Designing a nanobody against yeast PHO85 cyclin-1

The target is the cyclin N-terminal domain of Saccharomyces cerevisiae PHO85 cyclin-1: DIIKFLTDTTLRVVPSSNYPTPPGSPGEKHLTRLPSLMTFITRLVRYTNVYTPTLLTAACYLNKLKRILPRDATGLPSTIHRIFLACLILSAKFHNDSSPLNKHWARYTDGLFTLEDINLMERQLLQLLNWDLR

The starting binder is a 121-residue nanobody: QVQLVESGGGLVQPGGSLRLSCAASGFTFSNYPMTWVRQAPGKGPEWIATIETGGITAYADSTKGRFTISRDNAKNTLYLQMTSLKPEDTALYYCARLKSSGLGIVEMDYRGPGTQVTVSS

Structure prediction before any mutation:
Amino acid sequence: DIIKFLTDTTLRVVPSSNYPTPPGSPGEKHLTRLPSLMTFITRLVRYTNVYTPTLLTAACYLNKLKRILPRDATGLPSTIHRIFLACLILSAKFHNDSSPLNKHWARYTDGLFTLEDINLMERQLLQLLNWDLR
Amino acid sequence: QVQLVESGGGLVQPGGSLRLSCAASGFTFSNYPMTWVRQAPGKGPEWIATIETGGITAYADSTKGRFTISRDNAKNTLYLQMTSLKPEDTALYYCARLKSSGLGIVEMDYRGPGTQVTVSS
Repeated sequence: DIIKFLTDTTLRVVPSSNYPTPPGSPGEKHLTRLPSLMTFITRLVRYTNVYTPTLLTAACYLNKLKRILPRDATGLPSTIHRIFLACLILSAKFHNDSSPLNKHWARYTDGLFTLEDINLMERQLLQLLNWDLR
Repeated sequence: QVQLVESGGGLVQPGGSLRLSCAASGFTFSNYPMTWVRQAPGKGPEWIATIETGGITAYADSTKGRFTISRDNAKNTLYLQMTSLKPEDTALYYCARLKSSGLGIVEMDYRGPGTQVTVSS
């Protein structure tokens, strides 16, 4: 249920319906390797074993981002995954001095995002949240 | 200068197939997500498909299962394979380069002039 809550909250961040459909059945090799958002969130929470306050802070960041982004903002197929991951990373760092390094977060994505991807996600999210403007 | 030039459009019967190409120059093609958009007469632009630098793709519901986006980074070329074409697919098809931030929020910063696809019996 908290996974469902986080999934729904993340899906509301981007205002258009430009998003990829869920991945196809197992064994279909012509489909993208992008897991569903719910699967992605579930995997990250399991791998990192983060506590509920960290997940709730991530949800707060998601809601802040929703208010900041332009109404006509559009994204890539992986944008909702990037948004959730960036919010979780910042939340984990806020709550815990021993939180994983960005290279560890890249590994937790099972190859979906590189370390450079993670660094850029974090940088942009910090810039957006620090300004809290539209 | 950034240039995008589409080709491969034409007149085709319903149920037919076409492969559109988008030749890119003036930038490092492999560093940019790319997208296809179509515009039918009297209508606004309609997003068709997007491909990320890492190969992840997504499709609009109207064309899912019939259209395939792909890219060949060695040839600096984006493709749209269209099958099972219908009269409602008649439109000007253009490719566009996406400027992406770290979070994946995008804007189209360059587009081509487009190639006409007409599906008519």

The site combines target loops, notably the one carrying Leu76 and Pro77, with helices bearing Arg82, Ile83, Met121 and Gln124. The binder's CDR2 loop sits around Pro77, while its CDR3 runs from the helices to target Thr74. Numbering is sequential along each chain and follows no antibody scheme. None of these designs has been made or assayed, so all structures and outcomes are computed.

1. What happens when the CDR2 substitution I56H puts a polar ring in place of isoleucine? The design ranks lower, leaving the start as the running best. Ile56 rests against target Thr32, Leu34 and Pro77. Histidine keeps the latter two and hydrogen-bonds to the Leu34 backbone, but binder Glu52 loses its salt bridge to target Arg82, which may outweigh the gain.

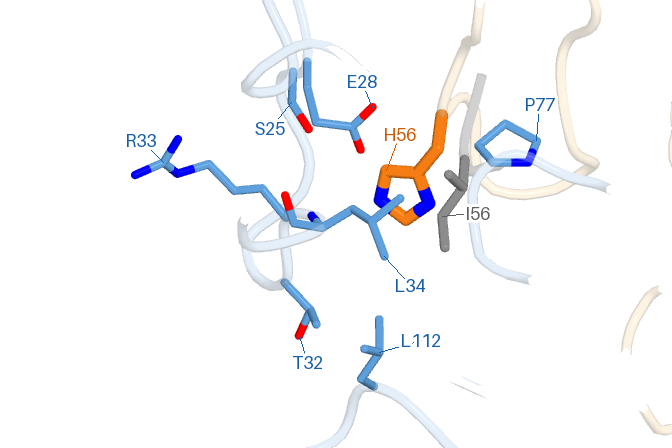
I56H is shown with the old side chain gray, the new one orange, and target residues including Thr32, Leu34 and Pro77 blue. The close-ups each come from a single predicted structure, whose polar contacts are dashed; only those that persist from model to model count as bonds in the text.

2. How does E52H/S101T, spanning CDR2 and CDR3, fare? Predicted affinity falls sharply, and the pair is dropped. Glu52 hydrogen-bonds to target Ser78 and pairs with Arg82, whereas histidine lies along target Pro22 to Ser25 in a shifted pose. Thr101 holds target Gln124 as serine does, so suspicion falls on the missing negative charge.

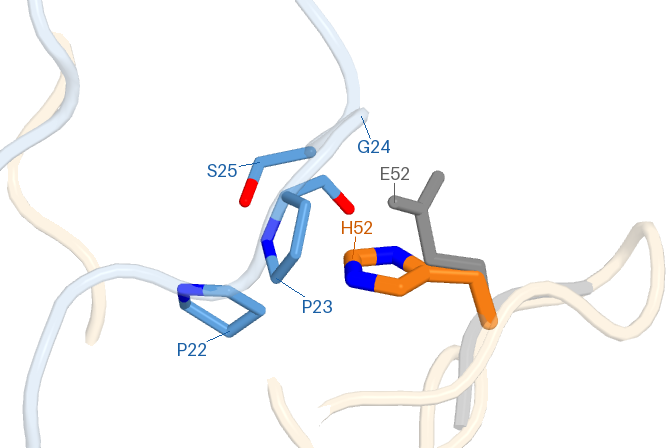
E52H appears beside target Pro22 to Ser25, with the old binder laid onto the new pose.

3. What does S101T do alone? It is predicted to improve binding and gives a new running best. Both side chains touch and hydrogen-bond to target Gln124, so the contacts do not explain the gain, though branched threonine may steady the loop. The result also points to E52H as the trouble in round 2.

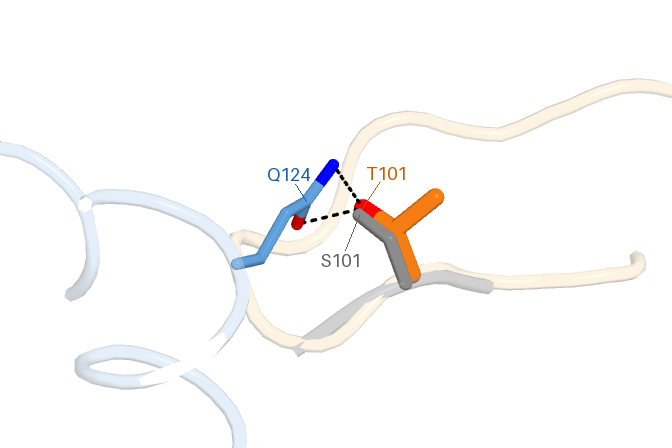
S101T is shown next to target Gln124.

4. Is there room for aromatic rings in CDR2 and CDR3, as in A58Y/G102W? This design ranks far lower and is set aside. In the running best, Ala58 meets target Pro77, and the Gly102 backbone bonds to target Arg82 and Gln124. The variant cannot be placed reliably, so crowding at either position is only a guess.

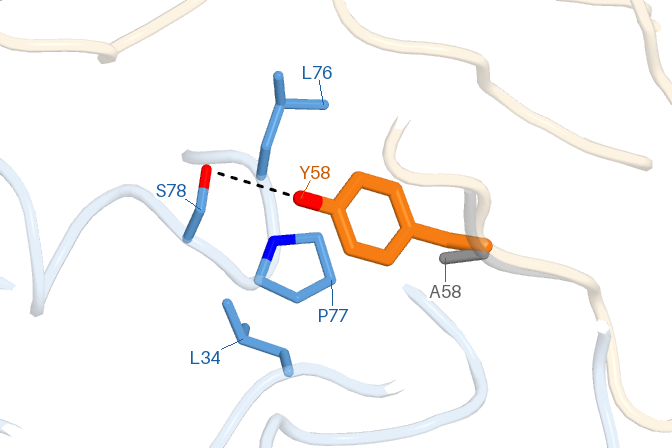
A58Y is drawn with target Leu34, Leu76, Pro77 and Ser78, the old binder overlaid on the new pose.

5. What about I56W/I105N, which enlarges a CDR2 residue and makes a CDR3 residue polar? It is a much poorer predicted binder. Trp56 keeps target Leu34 and Pro77 and adds neighbors such as His30, while Asn105 leaves target Leu69 to bond with Gln124. The pose moves, and binder Thr101 loses its own bond to Gln124. New contacts can come at the expense of existing ones.

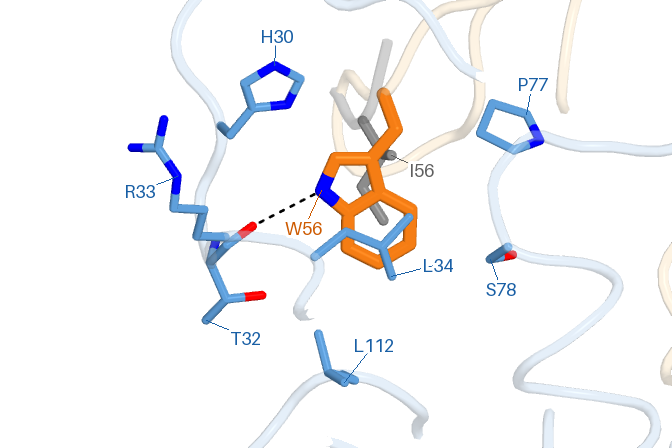
I56W sits among target His30, Thr32, Leu34, Pro77 and Leu112.

6. Where does T101D/I105F, both in CDR3, leave us? Predicted affinity is about unchanged, and the running best stands. Ile105 touches only target Leu69, while phenylalanine also reaches Val14, Ala73, Thr79 and Ile83. However, Asp101 lacks threonine's hydrogen bond to target Gln124, and binder Gly102 loses its backbone bonds. Gains and losses may cancel.

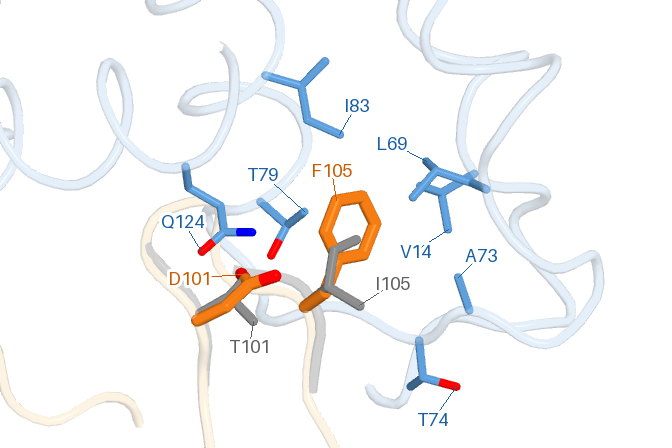
T101D/I105F is shown with target residues including Leu69, Thr79, Ile83 and Gln124.

7. And if the phenylalanine has a CDR2 partner, in A58G/I105F? Predicted affinity rises, and both substitutions are carried forward. Phe105 extends from target Leu69 to Ala73, Thr79 and Ile83, while Gly58 only grazes the Pro77 that alanine rests on. Fuller coverage of a largely nonpolar patch is a plausible cause, although neither substitution is tested alone.

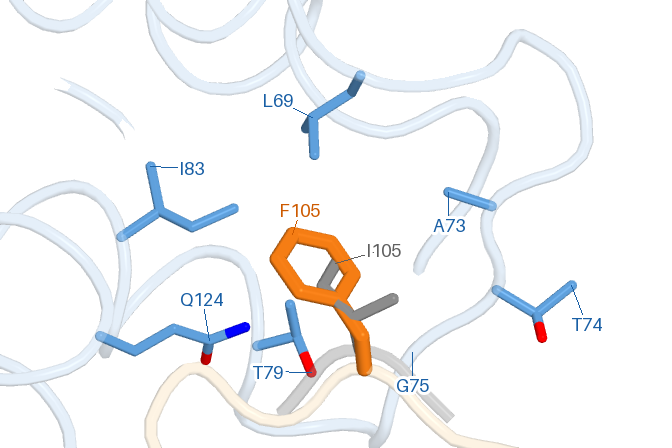
I105F is drawn near target Leu69, Ala73, Thr79 and Ile83.

8. How does CDR3 take to K99L/G102P? The design ranks higher and becomes the running best. Neither lysine nor leucine at 99 makes lasting contact with the target. Pro102 retains glycine's backbone bond to target Arg82, loses the one to Gln124, and settles against Leu120 and Met121. Its ring may add nonpolar contact and stiffen the loop, but K99L could also contribute indirectly.

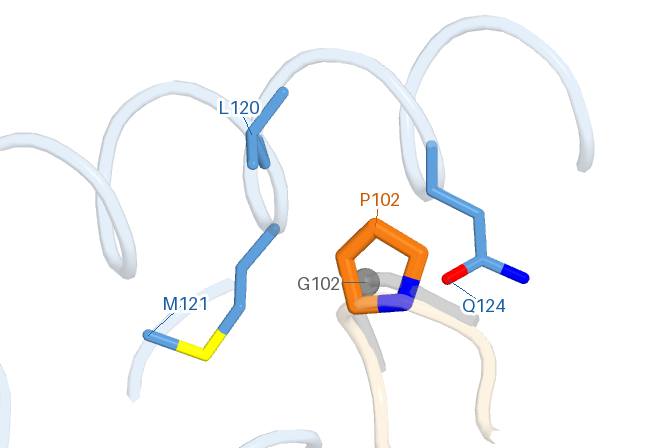
G102P appears with target Leu120, Met121 and Gln124.

9. What follows from placing phenylalanine in both CDR2 and CDR3, with E52F/L103F? The pair is predicted to impair binding severely, and no dependable pose emerges. It removes Glu52's salt bridge to target Arg82 and enlarges Leu103, which nestles among target Arg82, Met121, Gln124 and Leu125. The lost charge recalls round 2, but either change could be responsible.

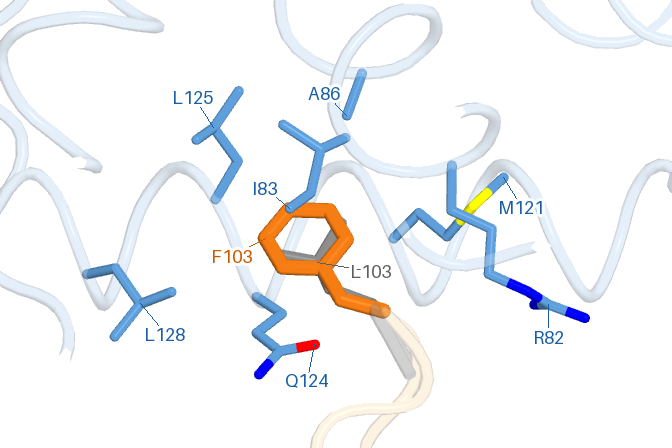
L103F is shown among target Arg82, Ile83, Met121, Gln124 and Leu125.

10. Suppose bulk moves from CDR3 to CDR2, through G58L/F105S: what then? The design ranks far below the running best, and its placement is uncertain. Serine is probably too small and polar to replace Phe105 against target Leu69, Thr79 and Ile83. Leucine may also crowd the target prolines that Gly58 merely brushes.

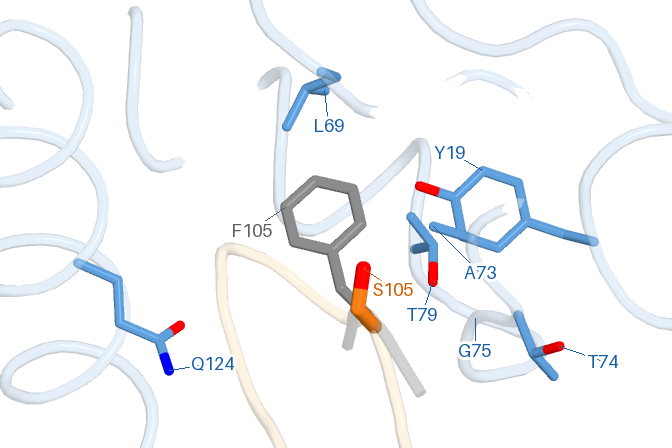
F105S is drawn with target residues including Leu69, Ala73 and Thr79.

11. Does trimming a CDR2 ring with Y59T matter? Predicted binding hardly moves, and tyrosine stays. Tyr59 bonds through its backbone to target Thr21 and leans on Pro23. Threonine touches target Pro20 instead, while binder Lys64 gains contacts with Pro20 and the Thr21 backbone. This target loop seems to accept alternative arrangements.

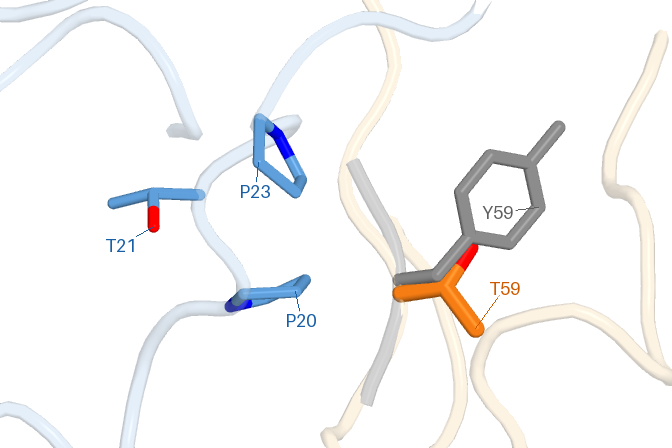
Y59T lies beside target Pro20, Thr21 and Pro23.

12. What do polar side chains in the middle of CDR3, L103T/G104Q, bring? Predicted affinity falls steeply, with no trustworthy pose to inspect. In the running best, Leu103 lies against the target helices, and the Gly104 backbone bonds to target Leu76 and Thr79. Threonine offers less nonpolar surface, and a side chain at 104 may obstruct that close backbone approach.

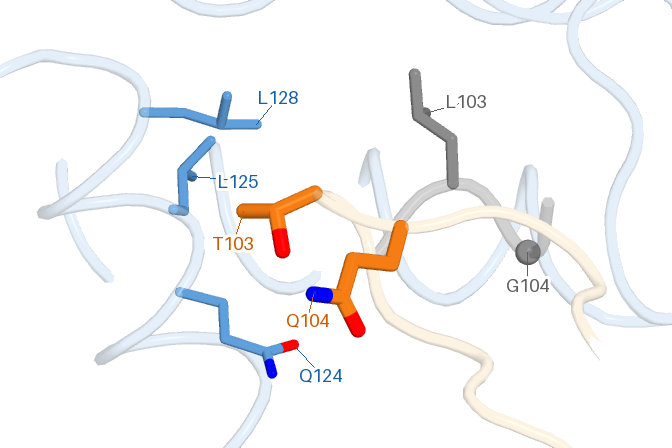
L103T/G104Q is shown with target Gln124, Leu125 and Leu128, the old binder superimposed on the new pose.

13. How do leucines in CDR2 and CDR3, T57L/G104L, compare with the running best? They make a far poorer predicted binder. Position 57 goes from glancing contacts to resting on target Leu31. Leu104 reaches target Leu65, Leu69, Ile83 and Leu128, but glycine's backbone bonds vanish, as do bonds from binder Tyr59, Thr101 and Pro102. Added hydrophobic contact apparently cannot repay that loss.

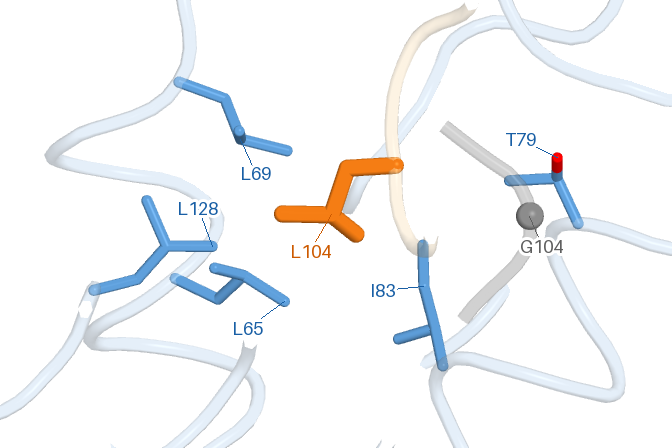
G104L appears among target Leu65, Leu69, Ile83 and Leu128, with the old binder laid onto the new pose.

14. What comes of G58A/T101N, restoring the CDR2 alanine and adding an amide to CDR3? It ranks much lower. Ala58 sits more firmly than glycine on target Pro22 and Pro77, but neighboring Tyr59 loses its bonds to target Thr21. Asn101 scarcely reaches target Gln124, forfeiting threonine's hydrogen bond. Earlier designs accommodate alanine, which casts some suspicion on asparagine without settling the matter.

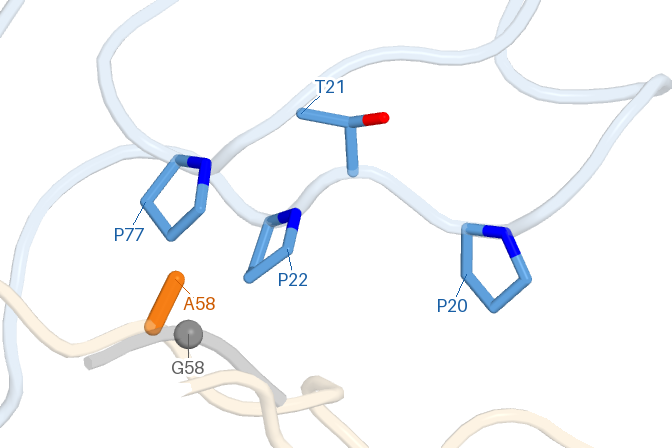
G58A is drawn beside target Pro20, Thr21, Pro22 and Pro77.

15. What if Y59S/F105E swaps rings in CDR2 and CDR3 for polar groups? The change is predicted to impair binding. Ser59 keeps only a faint touch on target Thr21, without tyrosine's backbone bonds. Glu105 retains target Leu69 and bonds to Gln124 but gives up Thr79 and Ile83. A charge probably suits this patch less well than a ring.

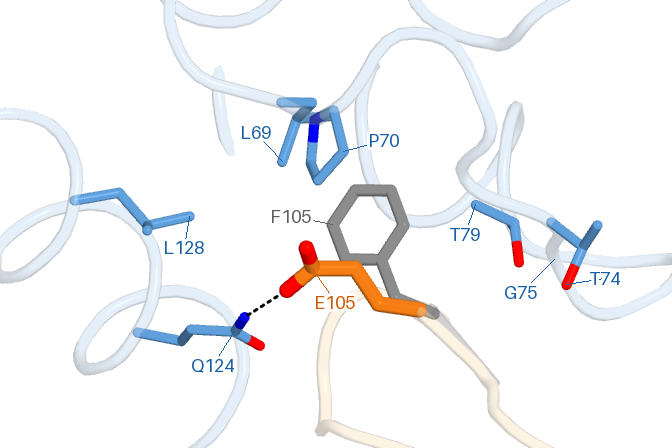
F105E is shown with target residues including Leu69, Thr79 and Gln124.

16. Which way does P102Q/L103T in CDR3 move the prediction? Predicted affinity falls a long way, and the running best holds. Gln102 keeps proline's contacts and adds hydrogen bonds to target Asp117 and Gln124. Thr103 keeps leucine's neighbors except target Arg82, while binder Tyr59 and Thr101 lose hydrogen bonds. Thinner packing at 103 would fit round 12 too, though L103T is never isolated.

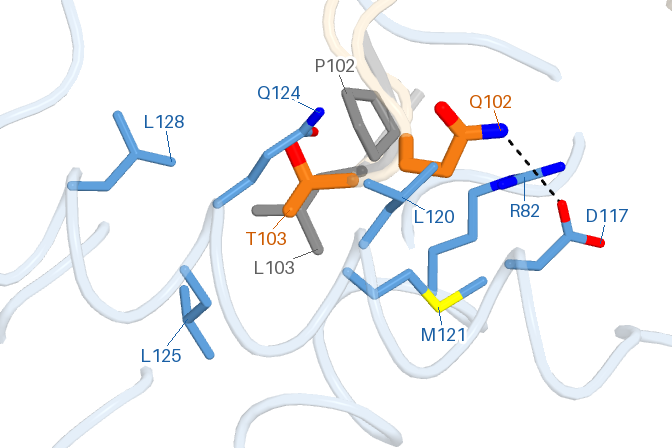
P102Q/L103T appears with target Arg82, Asp117, Leu120, Met121 and Gln124.

The best design overall comes from round 8. It carries A58G/K99L/S101T/G102P/I105F, ranks far higher than the start, and has a confidently predicted interface.

Its sequence is: QVQLVESGGGLVQPGGSLRLSCAASGFTFSNYPMTWVRQAPGKGPEWIATIETGGITGYADSTKGRFTISRDNAKNTLYLQMTSLKPEDTALYYCARLLSTPLGFVEMDYRGPGTQVTVSS

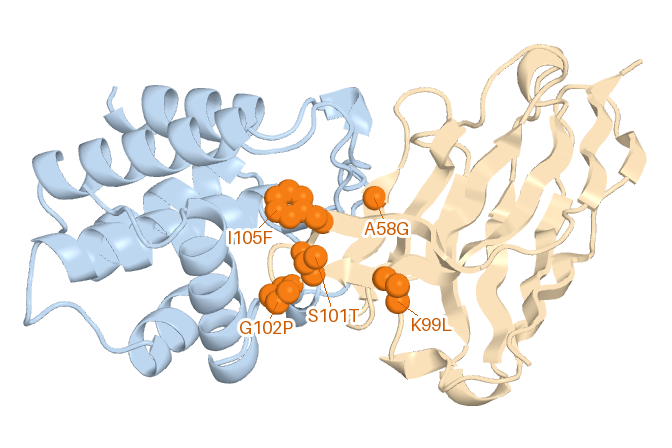
The whole final complex shows the target in pale blue, the binder in pale orange, and side chains that differ from the start as orange spheres.

So what does this target want from a binder? In CDR3, the predictions favor threonine at 101 bonding to target Gln124, proline at 102 against Leu120 and Met121, and leucine at 103 against the helices. They favor glycine at 104, whose backbone, like that of binder Val106, pairs with the target's Thr74 to Leu76 stretch, and phenylalanine at 105 covering target Leu69, Thr79 and Ile83.

In CDR2, they favor glutamate at 52 facing target Ser78 and Arg82, isoleucine at 56 on Leu34 and Pro77, and a very small residue at 58, while 59 accepts tyrosine or threonine. Much of this evidence comes from paired substitutions, so single-position preferences remain inferences. On that footing, the predictions argue against removing the acid at 52, putting rings at 56, adding bulk at 58 or 104, and making 103 or 105 polar.